The starting design was an antibody Fv that sat across loop and helical residues of a thioredoxin from Bacteroidales. Its heavy chain (HC) covered an acidic stretch running from a loop into a helix, and its light chain (LC) lay mainly against the neighbouring, largely nonpolar loops. However plausible they seem, all structures and binding effects described here were computed, not measured.

Target sequence: MAKVITDSSFTSELNENKVMVVEIGAPGCGPCKALSKTLEEIEPSFAEKVAFFNGDMGSGDVDDLCMEYRVMSAPTLLFFKDGELSEKMTGAVKKEQIEQKLNSLIG

Starting design: VH: EVQLVESGGGLVKPGGSLKLSCAASGFTFRDYRMSWVRQTPEKRLEWVAMITDGRGLTYYPDSVKGRFTISRDNAKNTLYLQMSSLRSEDTAMYYCARGSKYRASDYWGQGTLVTVSA VL: DIQMTQSPASQSASLGESVTITCLASQTVYLLLAWYQQKPGKSPQLLIYAADKLADGVPSRFSGSGSGTKFSFKISSLQAEDFVSYYCQQTLIYPYTFGGGTKLEIK

Structure prediction before any mutation:
């Protein structure tokens, strides 16, 4: 299942994982919960090649991350390959969009 | 025991510059996001600068971007605000504020007054 | 930027009464809403964060509620020291904007 990301762990996780996706949510965000469930459905198919993380704007320690990548809404998905941001998706993101992006990053 | 003490305010003409300081004590300064918030004569509160704790990333609203620079010296437990190209609408009480969980500001200094007048 | 509309701008009340102050956000801020008290000649002090969580040392006669775009702040059994100014702030997306304030005056 998705691990928690924080500002203190972000750099090491970014260096250790060739492909990773970070979901940034917020307290009381219904769409965030829905997206998290979608990611839980996807993760088993990609677990060998993609690391999955989540962070929370309110209760999590992710201020640097949010500022650096201009996370301006919740939920937001950040896709990284080789330590670089590859894609940022906001709002109600469909399962198929996520899968398509992940396939492009591992392939 | 948390204390924030601002200084450096004063009277300045339009186009002038000032540098504000905020001396912090009673907490591990480097671990906290810090902000400058101003209060206008009409009592309106405006967030004007923020600096993060980790990498020291800085952010400004459009009203001051390019004119104000927030910085921190973690060795001296001091927050700064360099203000330039000052305008009359920058007249305000300037507060140093410590960030807390859920992005609120849990401790504020007493403020330093900046007056911009011809 | 998220606009915060705070009402009323001023309110008169008597000792022992209860008052409610409202903040409306121009878009959802989920639960990321704070309330501050400001006594004359003093800086703001945090009363409530995350919509309904009392800051340390804040009396239980203060409470907050709401989510999304509409938030309420209530003072039960008004004390003499409560007749000061109050501000809301959204804390989801920088710039973390404030409401216009409410001055509470004794009748």
């Amino acid at each position: 299942m998705a691990k928690v990301i924080t500002d203190s762990s972000f750099t090491s996780e970014l260096n250790e994982n060739k492909v990773m996706v970070v979901e940034i949510g917020a307290p009381g965000c219904g769409p965030c919960k829905a997206l998290s469930k979608t990611l839980e459905e996807i993760e088993p198919s990609f677990a060998e090649k993609v690391a999955f993380f989540n962070g929370d704007m309110g209760s999590g320690d992710v201020d640097d991350l949010c500022m650096e990548y201009r996370v301006m809404s919740a939920p937001t998905l950040l896709f990284f390959k080789d330590g670089e941001l590859s894609e940022k998706m906001t709002g109600a993101v469909k399962k198929e969009q996520i899968e398509q992006k992940l396939n492009s990053l591992i392939g | 025991e948390v204390q924030l003490v601002e200084s450096g305010g004063g009277l300045v003409k339009p186009g002038g510059s000032l540098k504000l300081s905020c001396a912090a004590s009673g907490f591990t300064f480097r671990d906290y996001r810090m902000s400058w918030v101003r209060q206008t004569p009409e009592k309106r509160l405006e967030w004007v600068a923020m600096i993060t704790d980790g990498r020291g990333l800085t952010y400004y609203p459009d009203s001051v971007k390019g004119r104000f620079t927030i910085s921190r010296d973690n060795a001296k437990n001091t927050l700064y605000l360099q203000m330039s190209s000052l305008r009359s609408e920058d007249t305000a009480m300037y507060y140093c504020a410590r960030g807390s969980k859920y992005r609120a500001s849990d401790y504020w200094g007493q403020g330093t007054l900046v007056t911009v007048s011809a | 930027d998220i606009q915060m509309t705070q009402s009323p701008a001023s309110q008169s009340a008597s000792l022992g009464e209860s008052v409610t102050i409202t903040c409306l956000a121009s878009q959802t801020v989920y639960l990321l809403l704070a309330w501050y008290q400001q006594k004359p000649g003093k800086s703001p002090q945090l009363l409530i964060y995350a919509a309904d969580k009392l800051a340390d040392g804040v009396p239980s006669r203060f409470s907050g509620s709401g989510s999304g775009t509409k938030f309420s702040f209530k003072i039960s059994s008004l004390q003499a020291e409560d007749f000061v100014s109050y501000y809301c702030q959204q804390t989801l997306i920088y710039p973390y904007t404030f409401g216009g304030g409410t001055k509470l005056e004794i009748k």

Residues are numbered sequentially along each chain; binder residues carry HC or LC, and all others belong to the target. HC Arg33 and HC Arg103 formed salt bridges with Asp63, while CDR-H2 ran past Asp61, Asp64, Met67 and Glu68. CDR-H3 reached Pro27 and the loop from Met57 to Ser59. CDR-L1 rested on Pro27, Gly28, Cys29 and Ala74, and CDR-L3 on Met57, Met67 and Met72. This design was the first baseline, and each mutant was built from and compared with the baseline of the time.

The first mutation, HC R55Y, replaced a CDR-H2 arginine that formed a salt bridge with Glu68 and hydrogen-bonded through its backbone to Asp64. Predicted affinity decreased sharply. The tyrosine kept neither interaction and only grazed Asp7, Thr11 and Asp64, and LC Tyr30 lost its packing against Gly28. A neutral ring probably could not stand in for a long, positively charged side chain beside this acidic helix.

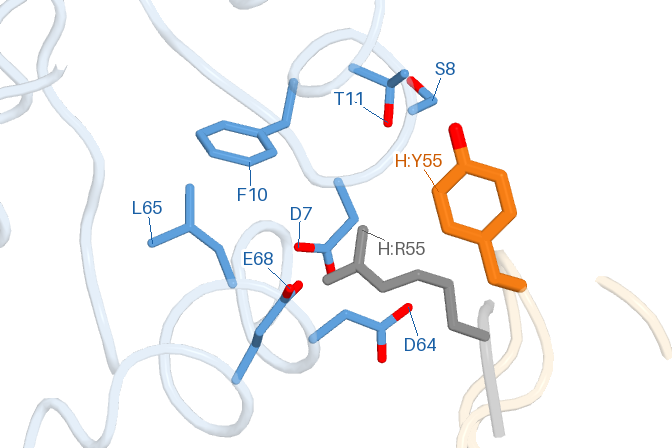
HC R55Y is shown with the old side chain in gray, the new one in orange and target residues, including Asp7, Thr11, Asp64 and Glu68, in blue. The close-ups each come from a single predicted structure, whose polar contacts are dashed; the description keeps to bonds found in a majority of the models.

LC Y30I altered a CDR-L1 tyrosine that lay against Gly28, Cys29 and Ala74 and hydrogen-bonded to the Ala74 backbone. The mutant showed a decrease in predicted affinity. Isoleucine touched only Ala26, and its neighbours loosened: LC Leu31 lost its backbone hydrogen bond with Pro27 and its contact with Gly28, and LC Leu32 came away from Pro27. The tyrosine's reach and hydroxyl group seem to have helped seat the whole loop.

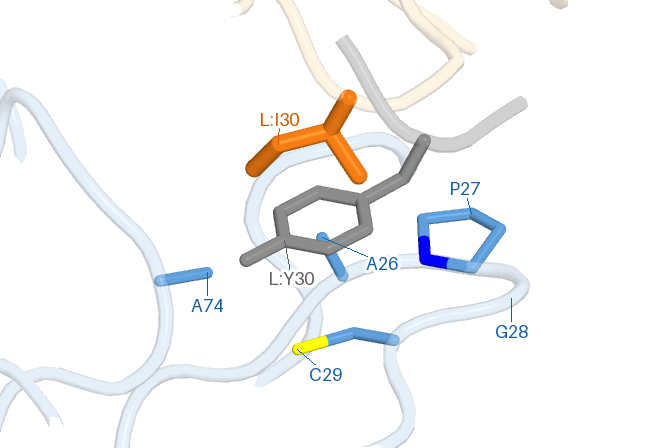
LC Y30I is shown with target residues Ala26 to Cys29 and Ala74.

In the same loop, LC L32E put glutamate in place of a leucine that rested on Pro27 and Gly58. A large decrease in predicted affinity followed. The complex could not be modelled reliably, so no new contacts could be assigned. One likely cause is the cost of stripping water from a carboxylate at a surface with no positive charge to compensate.

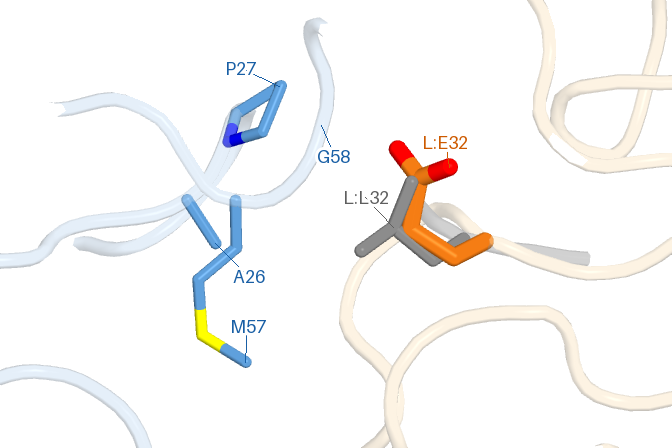
LC L32E is shown with target residues Ala26, Pro27, Met57 and Gly58.

LC L92E made the same substitution in CDR-L3, where the leucine contacted Met57. Here too predicted affinity decreased steeply, and the binder's placement became uncertain. With no dependable contacts to examine, the simplest inference is that a charge was poorly tolerated among the surrounding methionines and alanines. The starting design remained the baseline.

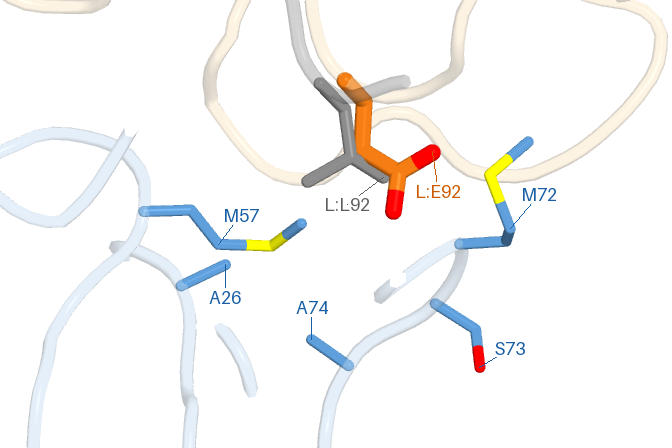
LC L92E is laid onto the earlier design's pose, with target residues Ala26, Met57 and Met72 to Ala74.

HC Y59H exchanged a CDR-H2 tyrosine lying against Met67 for the smaller histidine. Predicted affinity increased, and the mutant became the baseline. The histidine only brushed Met67, while HC Thr52 gained packing against Asp63 and HC Asp53 came near the like charge of that same residue. The smaller ring may have let the loop settle differently, but these mixed changes do not clearly explain the gain.

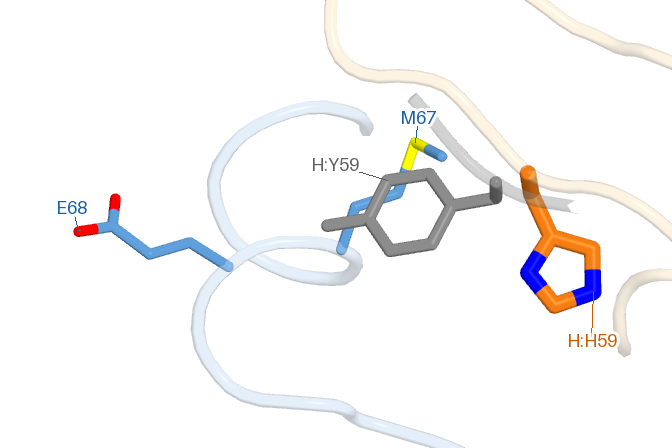
HC Y59H is shown with target residues Met67 and Glu68.

In CDR-H3, HC Y102N replaced a tyrosine that covered Pro27, Gly58 and Ser59 and shared a backbone hydrogen bond with Gly58. This decreased predicted affinity. Asparagine made only glancing contact with Gly58 and Ser59. The adjacent HC Lys101 gained a backbone hydrogen bond with Gly60 and a salt bridge with Asp61, but these apparently did not make up for the lost ring packing and the bond to Gly58.

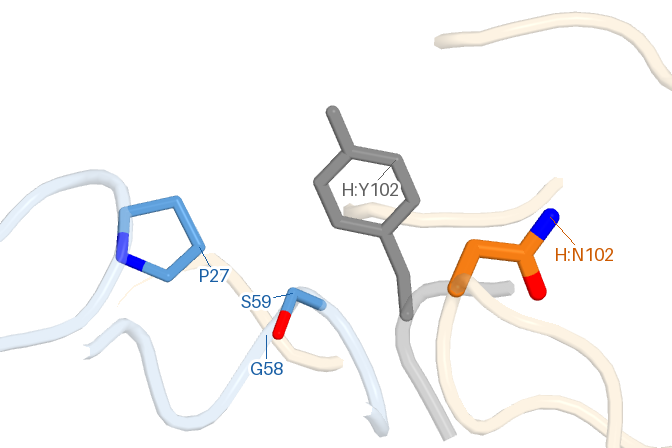
HC Y102N is shown with target residues Pro27, Gly58 and Ser59.

HC Y102Q substituted a longer amide for the same tyrosine over Pro27, Gly58 and Ser59. Predicted affinity again decreased. Glutamine likewise skimmed Gly58 and Ser59, and HC Thr52 shifted its packing from Asp63 and Met67 to Asp64. Together the two mutants suggest that the site favored a broad ring, which can lie against proline and flat stretches of backbone more fully than a polar amide.

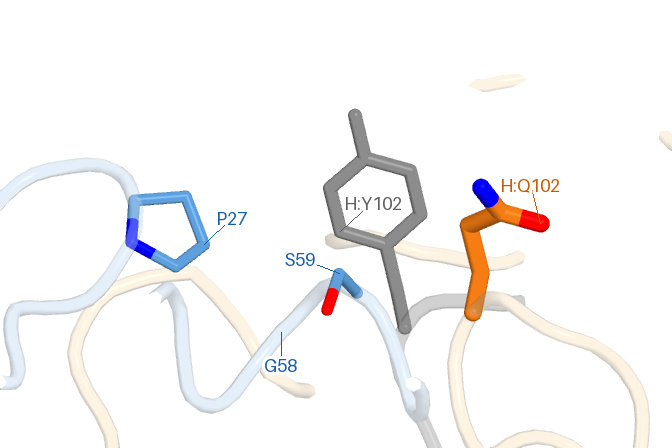
HC Y102Q is shown beside Pro27, Gly58 and Ser59 of the target.

HC D53K reversed the charge of a CDR-H2 aspartate that sat close to Asp61 and Asp63. The result was an increase in predicted affinity, and the mutation joined HC Y59H in the baseline. Lysine formed a salt bridge with Asp61 and a hydrogen bond to the Gly60 backbone. Turning repulsion into attraction probably outweighed the packing lost elsewhere, between HC Tyr102 and Ser59 and between LC Leu32 and Gly58.

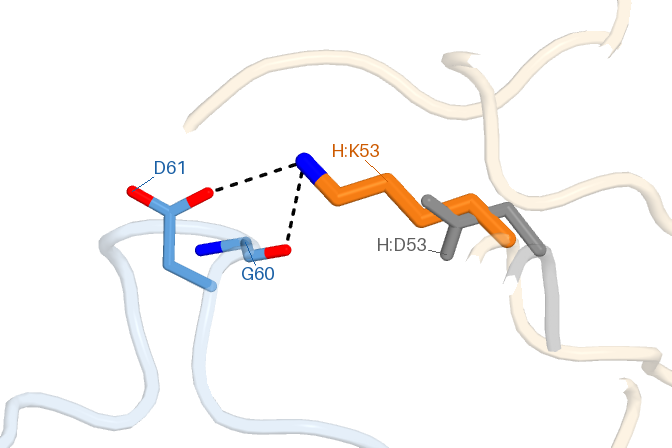
HC D53K is shown with target residues Gly60 and Asp61.

HC G54Y added a large side chain at the next position, where glycine scarcely met Asp64. Predicted affinity was essentially unchanged, and glycine was retained. The tyrosine lay against Asp7 and Ser8 and hydrogen-bonded through its backbone to Asp64, while HC Thr52 and HC Tyr102 gained packing. HC Lys53, however, lost its hydrogen bond to Gly60, so gains and losses may have cancelled.

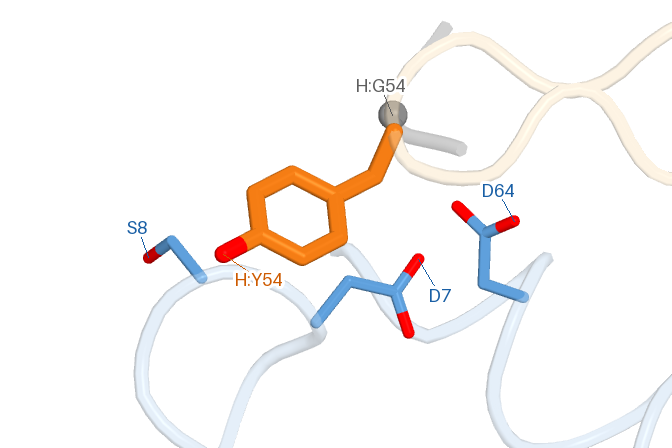
HC G54Y is shown with target residues Asp7, Ser8 and Asp64.

LC L92F introduced phenylalanine in place of the CDR-L3 leucine that contacted Met57. Predicted affinity increased, and this mutation was carried forward with HC D53K/Y59H. The ring kept the contact with Met57 and extended to Ala26, Ser73 and Ala74. It probably filled a mostly nonpolar hollow that leucine had only partly occupied, a reading that also fits the poor result with glutamate.

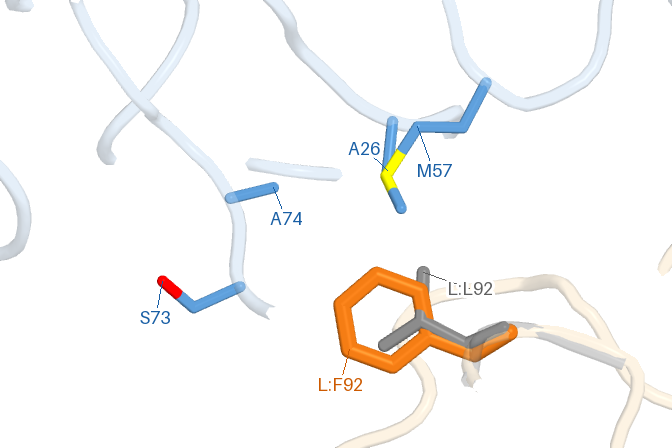
LC L92F is shown with target residues Ala26, Met57, Ser73 and Ala74.

HC K53T put a short, neutral residue in place of the lysine that engaged Asp61 and the Gly60 backbone. Relative to the new baseline, predicted affinity decreased. Threonine made neither interaction and only just reached Asp64. Elsewhere, HC Tyr102 and LC Tyr30 gained some packing while HC Arg55 and LC Phe92 lost some. Since threonine also avoids the original repulsion, the lysine's own interactions appear to have contributed to its advantage.

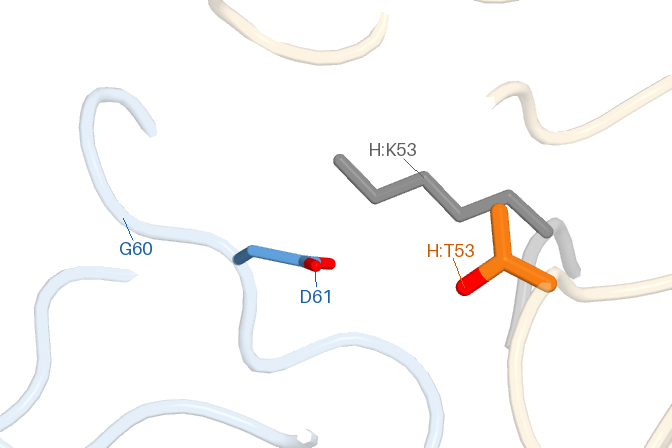
HC K53T is shown beside Gly60 and Asp61 of the target.

HC T58V swapped a hydroxyl for a methyl group on a CDR-H2 residue in marginal contact with Met67. There was no appreciable change in predicted affinity, and the baseline stood. Valine touched Met67 just as lightly, which suggests that the position was too peripheral for its polarity to matter.

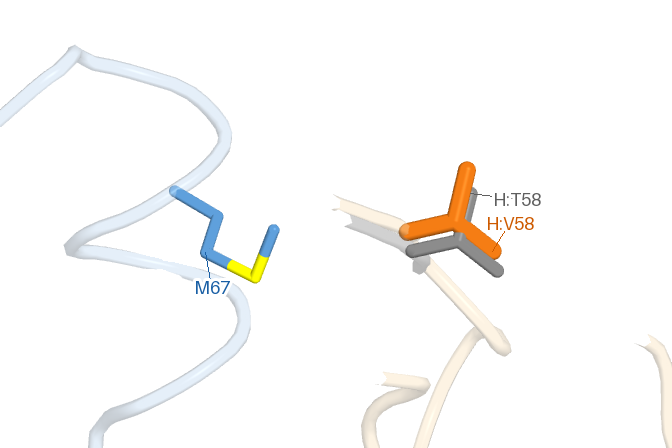
HC T58V is shown with target residue Met67.

HC L57M changed the neighbouring leucine, which leaned on Asp64 and Met67. Predicted affinity held about level, and the mutation was not adopted. Methionine preserved both contacts and also reached Glu68. Either hydrophobic side chain seemed able to cover this face of the helix, with little return from the extra length.

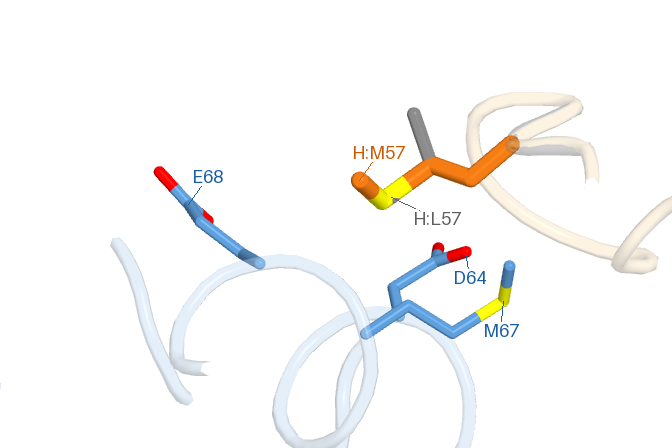
HC L57M is shown with target residues Asp64, Met67 and Glu68.

LC L32P placed proline at the CDR-L1 leucine that, in this baseline, rested on Pro27. The mutation greatly decreased predicted affinity. Proline made no lasting contact with the target, LC Leu31 lost its backbone hydrogen bond with Pro27, and LC Tyr30 left Gly28. Even the hydrogen bond from HC Lys53 to Gly60 disappeared. Proline restricts the backbone and lacks an amide hydrogen, so it probably distorted the loop as well as removing the leucine's nonpolar contact.

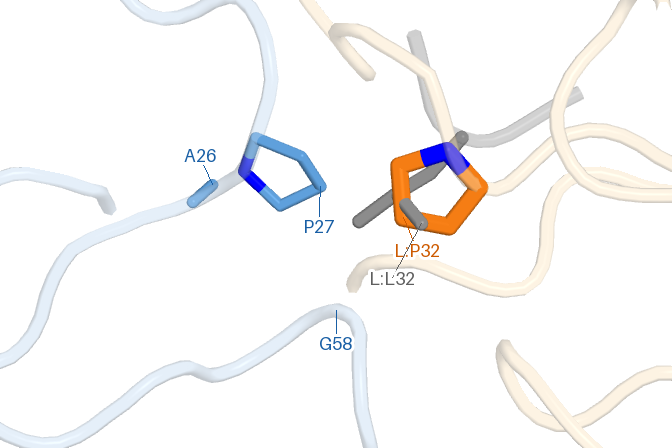
LC L32P is shown with target residues Ala26, Pro27 and Gly58.

HC G54T gave a small, branched side chain to the glycine at the edge of Asp64. Predicted affinity stayed much the same, leaving the baseline in place. Threonine contacted Asp7, and packing against Ala26 passed from LC Phe92 to LC Tyr30. The added contact at the rim of the interface was apparently worth little.

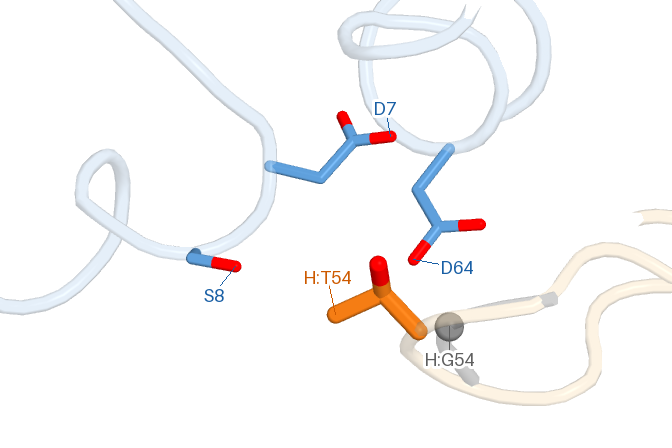
HC G54T is shown with target residues Asp7, Ser8 and Asp64.

HC G54N replaced the same glycine, with its faint contact to Asp64, by asparagine. This mutant also matched the baseline closely in predicted affinity and was not kept. Like threonine, asparagine settled against Asp7. The two residues prefer different backbone conformations, so their similar results suggest that the loop did not depend on glycine's flexibility.

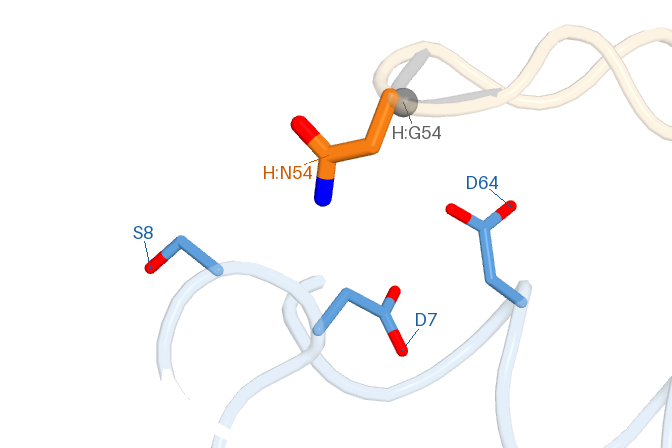
HC G54N is shown beside Asp7, Ser8 and Asp64 of the target.

HC G54Y was then repeated on the baseline containing LC Phe92, where the glycine still only skirted Asp64. Once more predicted affinity hardly moved, and glycine stayed. Tyrosine again met Asp7 and Ser8 and bonded through its backbone to Asp64, and HC Thr52, HC Leu57 and HC Tyr102 gained packing, but HC Lys53 again released Gly60. Across the substitutions at this position, additional contacts did not translate into higher predicted affinity.

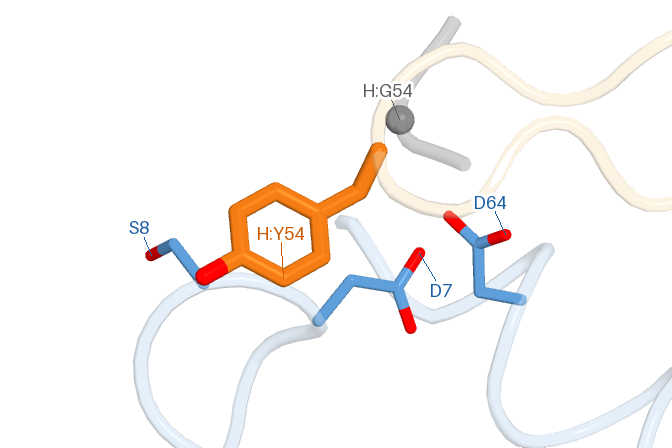
HC G54Y is shown near target residues Asp7, Ser8 and Asp64.

The best design overall therefore combined HC D53K/Y59H with LC L92F. Its interface was modelled with confidence, and its predicted affinity was far higher than that of the starting design.

Final design: VH: EVQLVESGGGLVKPGGSLKLSCAASGFTFRDYRMSWVRQTPEKRLEWVAMITKGRGLTHYPDSVKGRFTISRDNAKNTLYLQMSSLRSEDTAMYYCARGSKYRASDYWGQGTLVTVSA VL: DIQMTQSPASQSASLGESVTITCLASQTVYLLLAWYQQKPGKSPQLLIYAADKLADGVPSRFSGSGSGTKFSFKISSLQAEDFVSYYCQQTFIYPYTFGGGTKLEIK

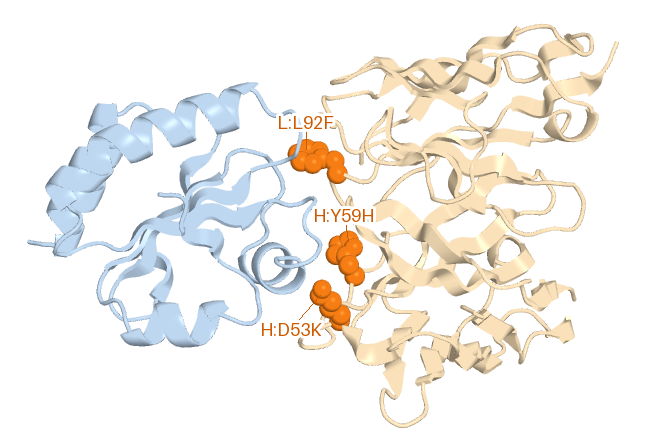
The whole final complex is shown with the target in pale blue, the binder in pale orange and the side chains that differ from the start as orange spheres.

Taken together, the predictions favored a binder that met the target's acidic stretch with positive charge. Long basic side chains served here: HC Lys53 at Asp61 and HC Arg55 at Glu68, alongside the unmutated HC Arg33 and HC Arg103 at Asp63. Over the uncharged loops they favored aromatic and hydrophobic residues, with LC Phe92 among Ala26, Met57, Ser73 and Ala74, LC Tyr30 over Gly28 and Cys29, and HC Tyr102 and LC Leu32 on Pro27. Backbone hydrogen bonds from LC Leu31 to Pro27 and from HC Tyr102 to Gly58 accompanied this packing. Near Met67, leucine or methionine served about equally at HC position 57, and histidine was preferred to tyrosine at HC position 59 for reasons that remained unclear. HC positions 54 and 58 tolerated the residues tried without benefiting from them. The predictions disfavored giving up positive charge at HC positions 53 and 55, trading LC Tyr30 or HC Tyr102 for smaller nonaromatic residues, placing a carboxylate at LC position 32 or 92, and constraining CDR-L1 with proline at LC position 32.